Target, a cysteine-rich CPCC domain-containing protein from Eubacteriales (possibly one domain of it): MVDTGCRCEKPTKLLRMEADFSADPIWCDICNFNLDLPKLPLSFELKNELMKWILEYGKWLDLNTDKLVNRAFELQREHNEWGFRLFLKVESELGNQYCIRFSPSTSVETYIQRDLF

Starting binder: GYPLSLPRMARRFISNVEGLALRYLDGEIDEAELREATDARRRILGETPLTEENRRQFLEIVREVKEERIRRDPRLREIFSEVERDLVDDFLNR

Co-folded model of the target and the binder:
């Protein structure tokens, strides 16, 4: 098993694909450490697609005002649907070496809750 | 005030750099690997559309978060200072 670079006592087999600000798309699902995408056993083409995907994270939010943009739920859903299609490719390329899950973004819901105050 | 998204981004960025720095300090990666990985995170961050005012505020928050982490682990100072200088250059020279 290739060392994924997490901080667990043993190399993890449990991964999560999730988008977030300033982060690579793959995480250790145990210790939540953000794994180094270039070191993962994925094709160069898939790594590039993942980078495009994470660069679009958060487009439903105006970062200068903390306000949701028009059609924020649709934008988040579209980003999650695109992410799931990429996730299937990631799962296929990782094979039996890892157990990976897709964690869709729920940030729109979070900002709505905060706006109630 | 500034948007609450700015501290979230700053904390995420510094936490990711901290993880890479600890791997470097433990000998798991070398200096070139550390630089390549931190450069990648800076490039992701540099694509964020912020106003000039919010870019300045973001850099101030990064400095504050950085100093908080350095107080807990002084070994991080040189690495974080270099990353901060590079980030300042990215934001001011774009």
């Amino acid at each position: 098993m290739v060392d994924t670079g997490c901080r667990c006592e043993k190399p993890t087999k449990l991964l999560r694909m999730e988008a977030d600000f300033s982060a690579d798309p793959i995480w250790c699902d145990i210790c939540n450490f953000n794994l180094d995408l270039p070191k993962l056993p994925l094709s160069f083409e898939l790594k590039n697609e993942l980078m495009k995907w994470i660069l679009e994270y958060g487009k439903w939010l105006d970062l200068n005002t903390d306000k949701l943009v028009n059609r924020a739920f649709e934008l988040q859903r579209e980003h999650n649907e695109w992410g799931f299609r990429l996730f299937l490719k990631v799962e296929s390329e990782l094979g039996n070496q890892y157990c990976i899950r897709f964690s869709p973004s729920t940030s729109v819901e979070t900002y709505i809750q905060r706006d109630l105050f | 005030g500034y948007p609450l998204s700015l501290p979230r981004m700053a904390r995420r960025f510094i936490s990711n750099v901290e993880g890479l720095a600890l791997r470097y300090l433990d000998g798991e990666i070398d200096e070139a690997e550390l630089r390549e990985a931190t450069d990648a995170r800076r490039r992701i961050l540099g694509e964020t559309p912020l106003t000039e005012e919010n870019r300045r505020q973001f850099l101030e928050i990064v400095r504050e978060v950085k100093e908080e982490r350095i107080r807990r682990d002084p070994r991080l100072r040189e690495i974080f200072s270099e990353v901060e200088r590079d980030l300042v250059d990215d934001f001011l020279n774009r």

The site lay mostly on target loops, with acidic side chains (Asp20, Asp24, Asp36, Asp66) interspersed among nonpolar ones (Phe21, Ala23, Phe33, Leu63). The binder met it chiefly through its first two helices and the loop after them. All structures and binding effects here came from computation and are predictions, not experimental results. Each mutant was compared with the parent, the best binder up to that point.

## Mutant 1

Histidine in place of Arg41, in the binder's second helix, was predicted to destabilize the complex severely. The arginine had formed salt bridges with target Asp24 and Asp36 and a hydrogen bond with target Asn34. The mutant could not be docked reliably, probably because histidine is shorter and mostly uncharged.

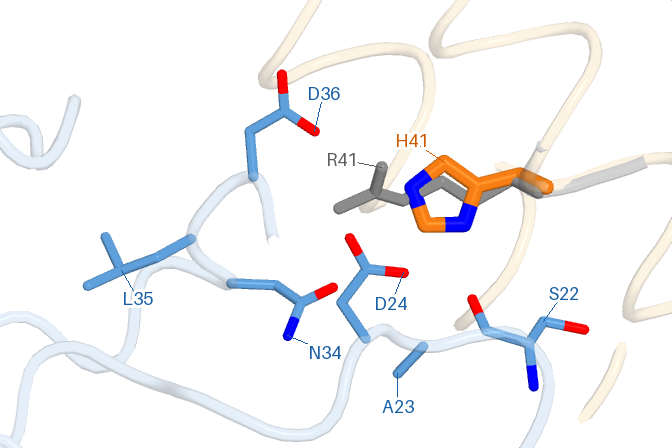
Histidine in place of Arg41, overlaid on the parent's pose near target Asp24, Asn34 and Asp36, with the old side chain gray, the new one orange and target residues blue. Throughout, dashed lines are the polar contacts of just the one model drawn; only those that persist from model to model count as bonds in the text.

## Mutant 2

With phenylalanine in place of binder Leu50, computed binding went down. This loop leucine had rested against target Leu63, whereas the ring found no lasting partner. Neighboring binder Pro49 also lost its backbone hydrogen bond to target Asn64, suggesting that the added bulk unsettled the loop.

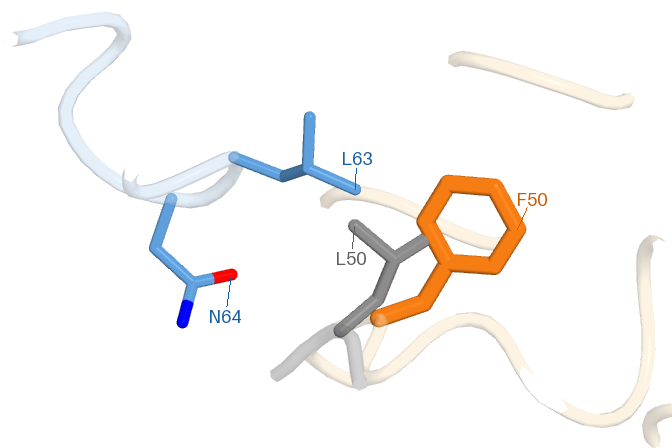
Phenylalanine in place of Leu50, with target Leu63 and Asn64.

## Mutant 3

Glycine in place of binder Arg41, together with glutamine in place of Asn54, was far less likely to bind, by the model. No dependable arrangement emerged. Glycine removed the charge that had paired with the target's aspartates, while glutamine lengthened a third-helix side chain that had hydrogen-bonded to target Asn64. Given mutant 1, losing the arginine may have been enough.

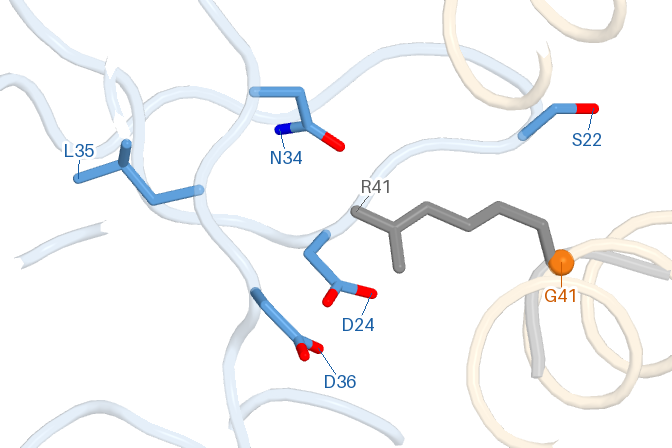
Glycine in place of Arg41, overlaid on the parent's pose near target Asp24, Asn34 and Asp36.

## Mutant 4

Alanine in place of binder Glu33 and proline in place of Leu50 lowered computed binding. The second helix lost its salt bridge to target Lys39, and the proline only grazed target Leu63 and Asn64. Binder Pro49 again lost its hydrogen bond. Either change could have been responsible.

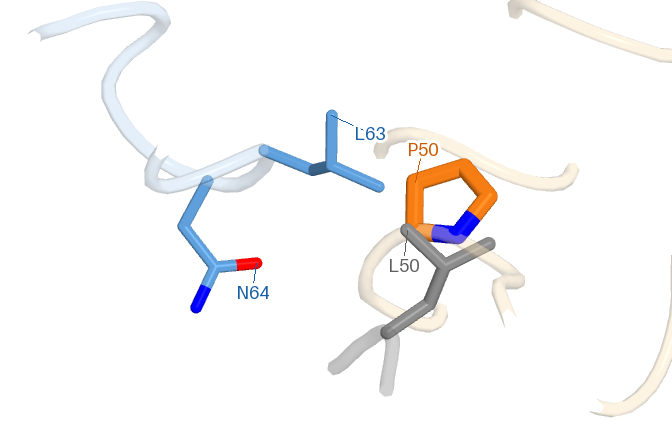
Proline in place of Leu50, with target Leu63 and Asn64.

## Mutant 5

Aspartate in place of Gly19, in the binder's first helix, was predicted to stabilize the complex, and this mutant became the parent. Glycine had hardly reached target Phe33, but aspartate lay against it. Added contact or a firmer helix may have outweighed the loss of binder Glu28's salt bridge to target Arg7.

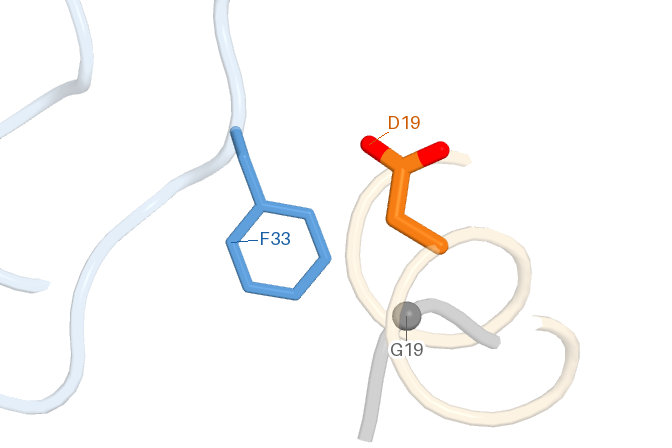
Aspartate in place of Gly19, with target Phe33.

## Mutant 6

Computed binding went up again with isoleucine in place of binder Leu20, and the change was kept. Both side chains merely brushed target Phe33, and a faint contact with target Asp36 disappeared. Elsewhere, binder Ile44 reached target Asp24, and hydrogen bonds around target Asn64 rearranged. These contacts did not clearly explain the gain.

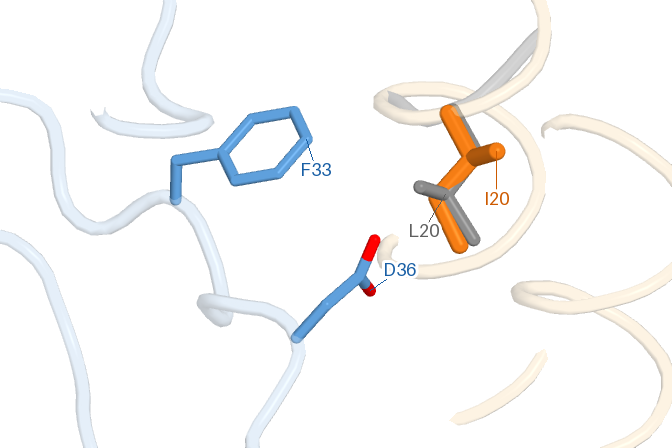
Isoleucine in place of Leu20, with target Phe33 and Asp36.

## Mutant 7

Isoleucine in place of binder Asn16, combined with leucine in place of Ile44, was far more likely to bind, by the model. Ile16, in the first helix, kept the asparagine's contact with target Asn34 and added target Ala23. Leu44, in the second, still covered target Ser22, Ala23 and Met51 but no longer Asp24. Better nonpolar cover around the target's Ala23 was a plausible cause, though neither change was tried alone. Both were carried forward.

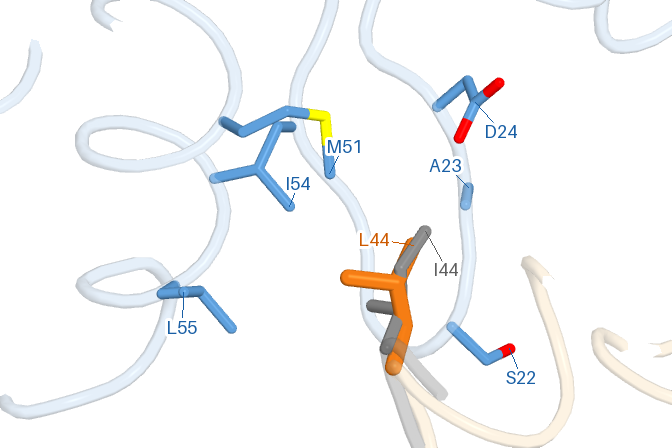
Leucine in place of Ile44, with target Ser22, Ala23, Asp24 and Met51.

## Mutant 8

Glutamate in place of binder Leu45 sent computed binding sharply down. The second-helix leucine had sat against target Ser22, and the mutant had no trustworthy bound position. A negative charge was probably costly to bury beside a target loop that already carried aspartates.

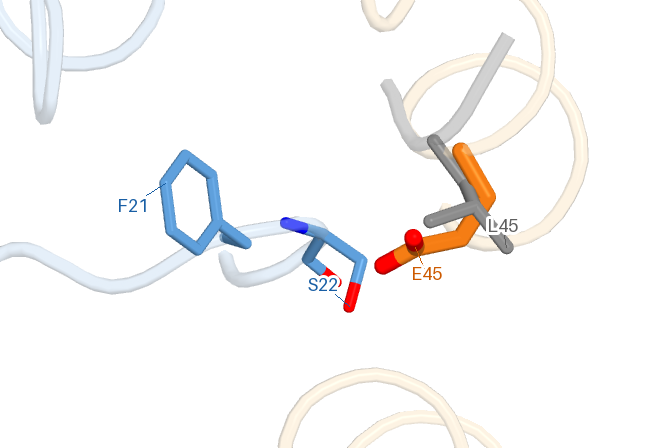
Glutamate in place of Leu45, overlaid on the parent's pose near target Phe21 and Ser22.

## Mutant 9

Methionine in place of binder Pro3 and glutamate in place of Asp26 left computed binding about level, so the parent stayed. Position 3, in the opening loop, traded target Leu63 and Asn64 for light contact with target Asp66 and Arg114. Position 26, in the first helix, lost its salt bridge to target Arg7. A new backbone hydrogen bond from binder Tyr2 to target Arg114 may have helped compensate.

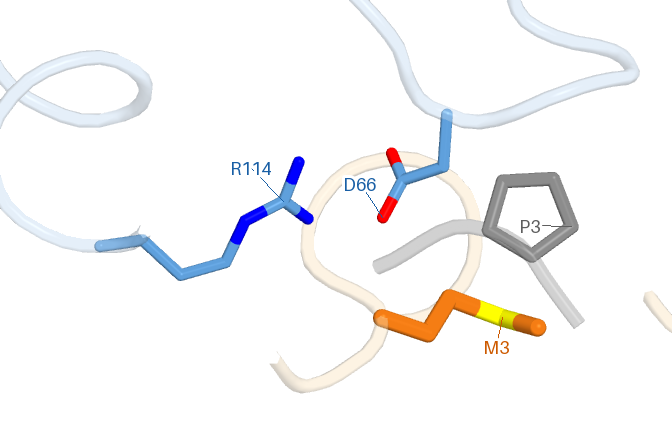
Methionine in place of Pro3, with the parent overlaid on the new pose near target Asp66 and Arg114.

## Mutant 10

Serine in place of binder Ile16 was predicted to destabilize the complex greatly. It hydrogen-bonded to the backbone of target Ser22 but gave up isoleucine's contact with target Ala23 and Asn34. Binder Arg41 also lost hydrogen bonds to the backbone of target Asn34 and Leu35. Filling this space appeared to matter more than adding a polar bond.

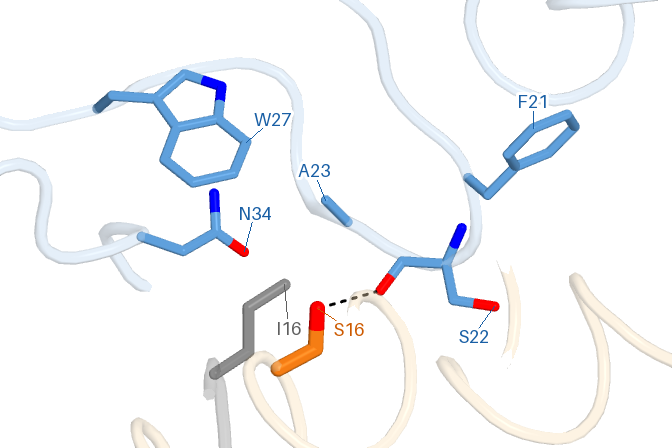
Serine in place of Ile16, with target Ser22, Ala23 and Asn34.

## Mutant 11

The model made binding far less likely with methionine in place of binder Arg8 and valine in place of Ile20, both in the first helix. It found no convincing complex. Arg8 had formed a salt bridge with target Asp20, while Ile20 had only skimmed target Phe33. The lost charge was the more obvious suspect, but position 20 had mattered in mutant 6 despite little contact.

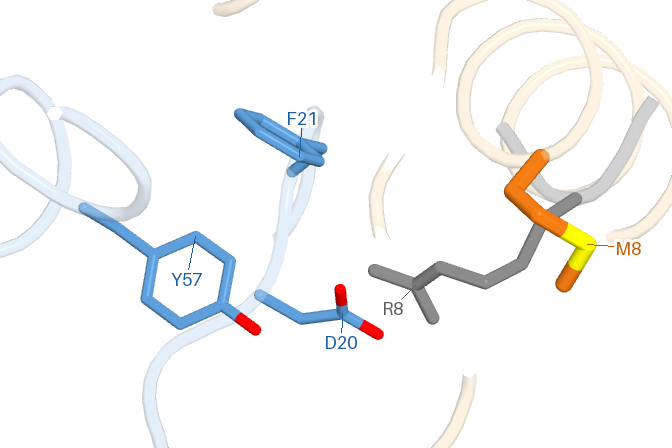
Methionine in place of Arg8, with target Asp20, Phe21 and Tyr57.

## Mutant 12

Computed binding fell steeply with tyrosine in place of binder Arg12. This first-helix arginine had paired with target Asp20 while lying against target Trp27. The mutant's placement was uncertain, suggesting that a neutral ring could not replace a long, positive side chain serving both partners.

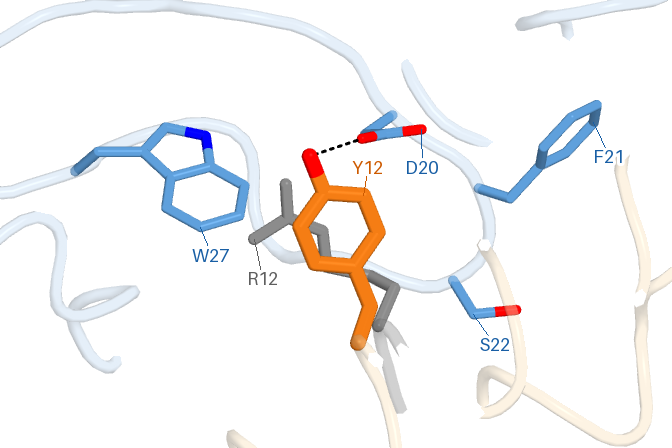
Tyrosine in place of Arg12, with target Asp20 and Trp27.

## Mutant 13

Leucine in place of Ala37, in the binder's second helix, was predicted to destabilize the complex. It pressed against target Asp36, which alanine had scarcely touched. Binder Arg23 gained a salt bridge to that aspartate but left target Phe33 and lost its hydrogen bond to the backbone of target Gly5. Nonpolar bulk beside a charged group may have been a poor trade.

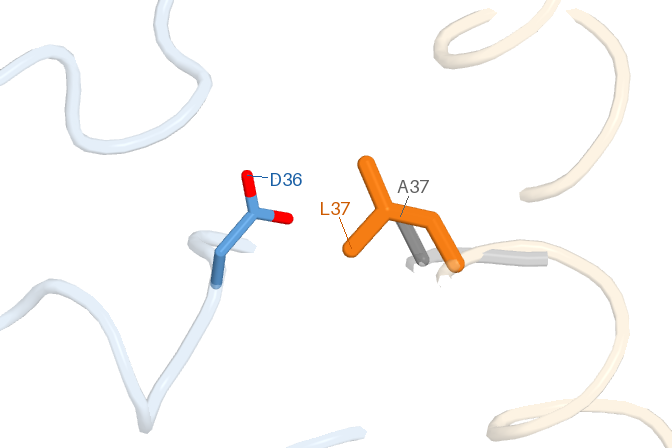
Leucine in place of Ala37, with target Asp36.

## Mutant 14

Tryptophan in place of binder Arg23 made little difference to computed binding and was not kept. The ring preserved this first-helix position's contact with target Gly5 and Phe33, without the hydrogen bond to Gly5 or the contact with target Arg7. Covering that surface seemed to count for more than charge.

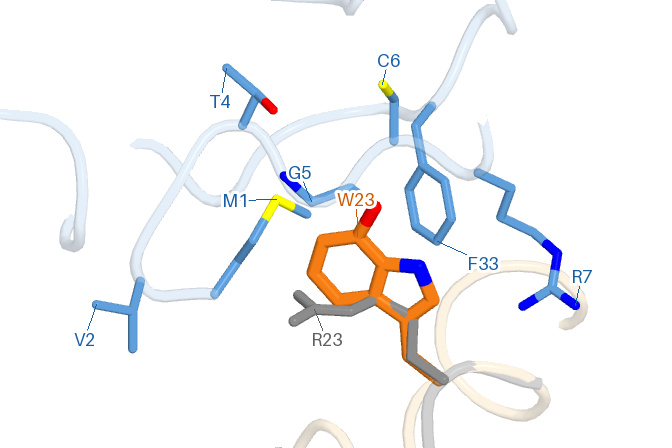
Tryptophan in place of Arg23, with target Gly5, Arg7 and Phe33.

## Mutant 15

With isoleucine in place of binder Asp19 and histidine in place of Leu22, computed binding dropped heavily. The binder took a different pose, in which position 19 left target Phe33 for target Phe21 and Leu63. Leu22 had leaned on target Arg7, but histidine held no consistent contact. The shift could not be assigned to either change.

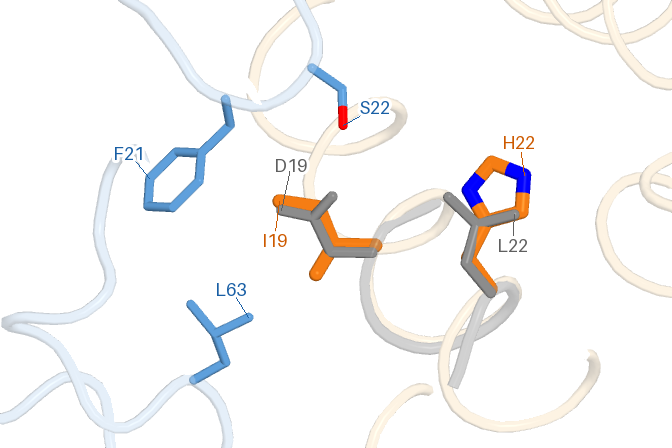
Isoleucine in place of Asp19 and histidine in place of Leu22, with the parent overlaid on the new pose near target Phe21, Ser22 and Leu63.

## Mutant 16

Methionine in place of binder Ile16 and isoleucine in place of Leu50 were together predicted to be strongly destabilizing. Methionine kept target Asn34 but reached target Trp27 instead of Ala23, while position 50 stayed only loosely against target Leu63. Losing the Ala23 contact echoed mutant 10, although earlier replacements of Leu50 had also accompanied predicted losses.

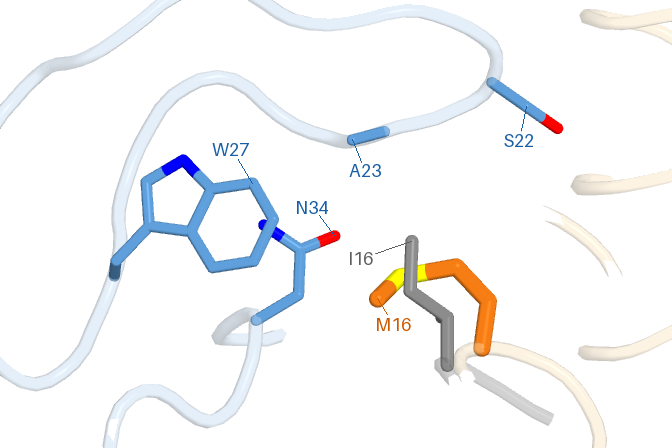
Methionine in place of Ile16, with target Ala23, Trp27 and Asn34.

## What the predictions favored

The best design was mutant 7, carrying Ile16, Asp19, Ile20 and Leu44, with computed binding far above that of the start.

Final binder: GYPLSLPRMARRFISIVEDIALRYLDGEIDEAELREATDARRRLLGETPLTEENRRQFLEIVREVKEERIRRDPRLREIFSEVERDLVDDFLNR

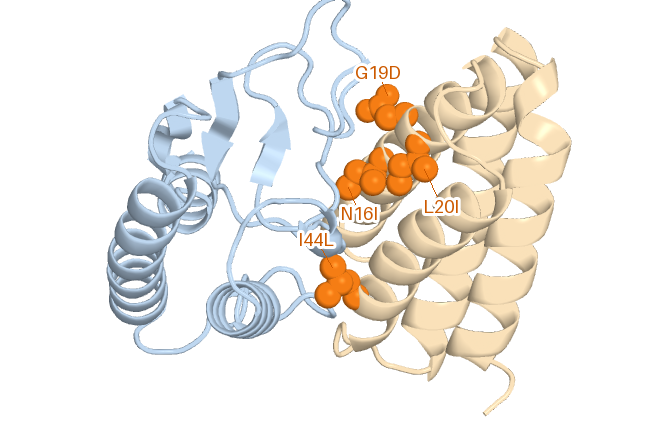
The final complex, with the target pale blue, the binder pale orange and side chains that differ from the start as orange spheres.

The predictions favored long, positive side chains facing the target's aspartates: binder Arg41 at target Asp24 and Asp36, and binder Arg12, possibly with Arg8, at target Asp20. Around target Ser22 and Ala23, they favored branched nonpolar residues at binder positions 16, 44 and 45. Near target Phe33, aspartate was preferred to glycine at binder position 19 and isoleucine to leucine at 20, while position 23 accepted arginine or tryptophan.

Binder Leu50 was best left alone, in a loop that hydrogen-bonded to target Asn64. The predictions argued against replacing Arg12 or Arg41, or placing a small polar residue at binder position 16, an acid at 45 or nonpolar bulk at 37.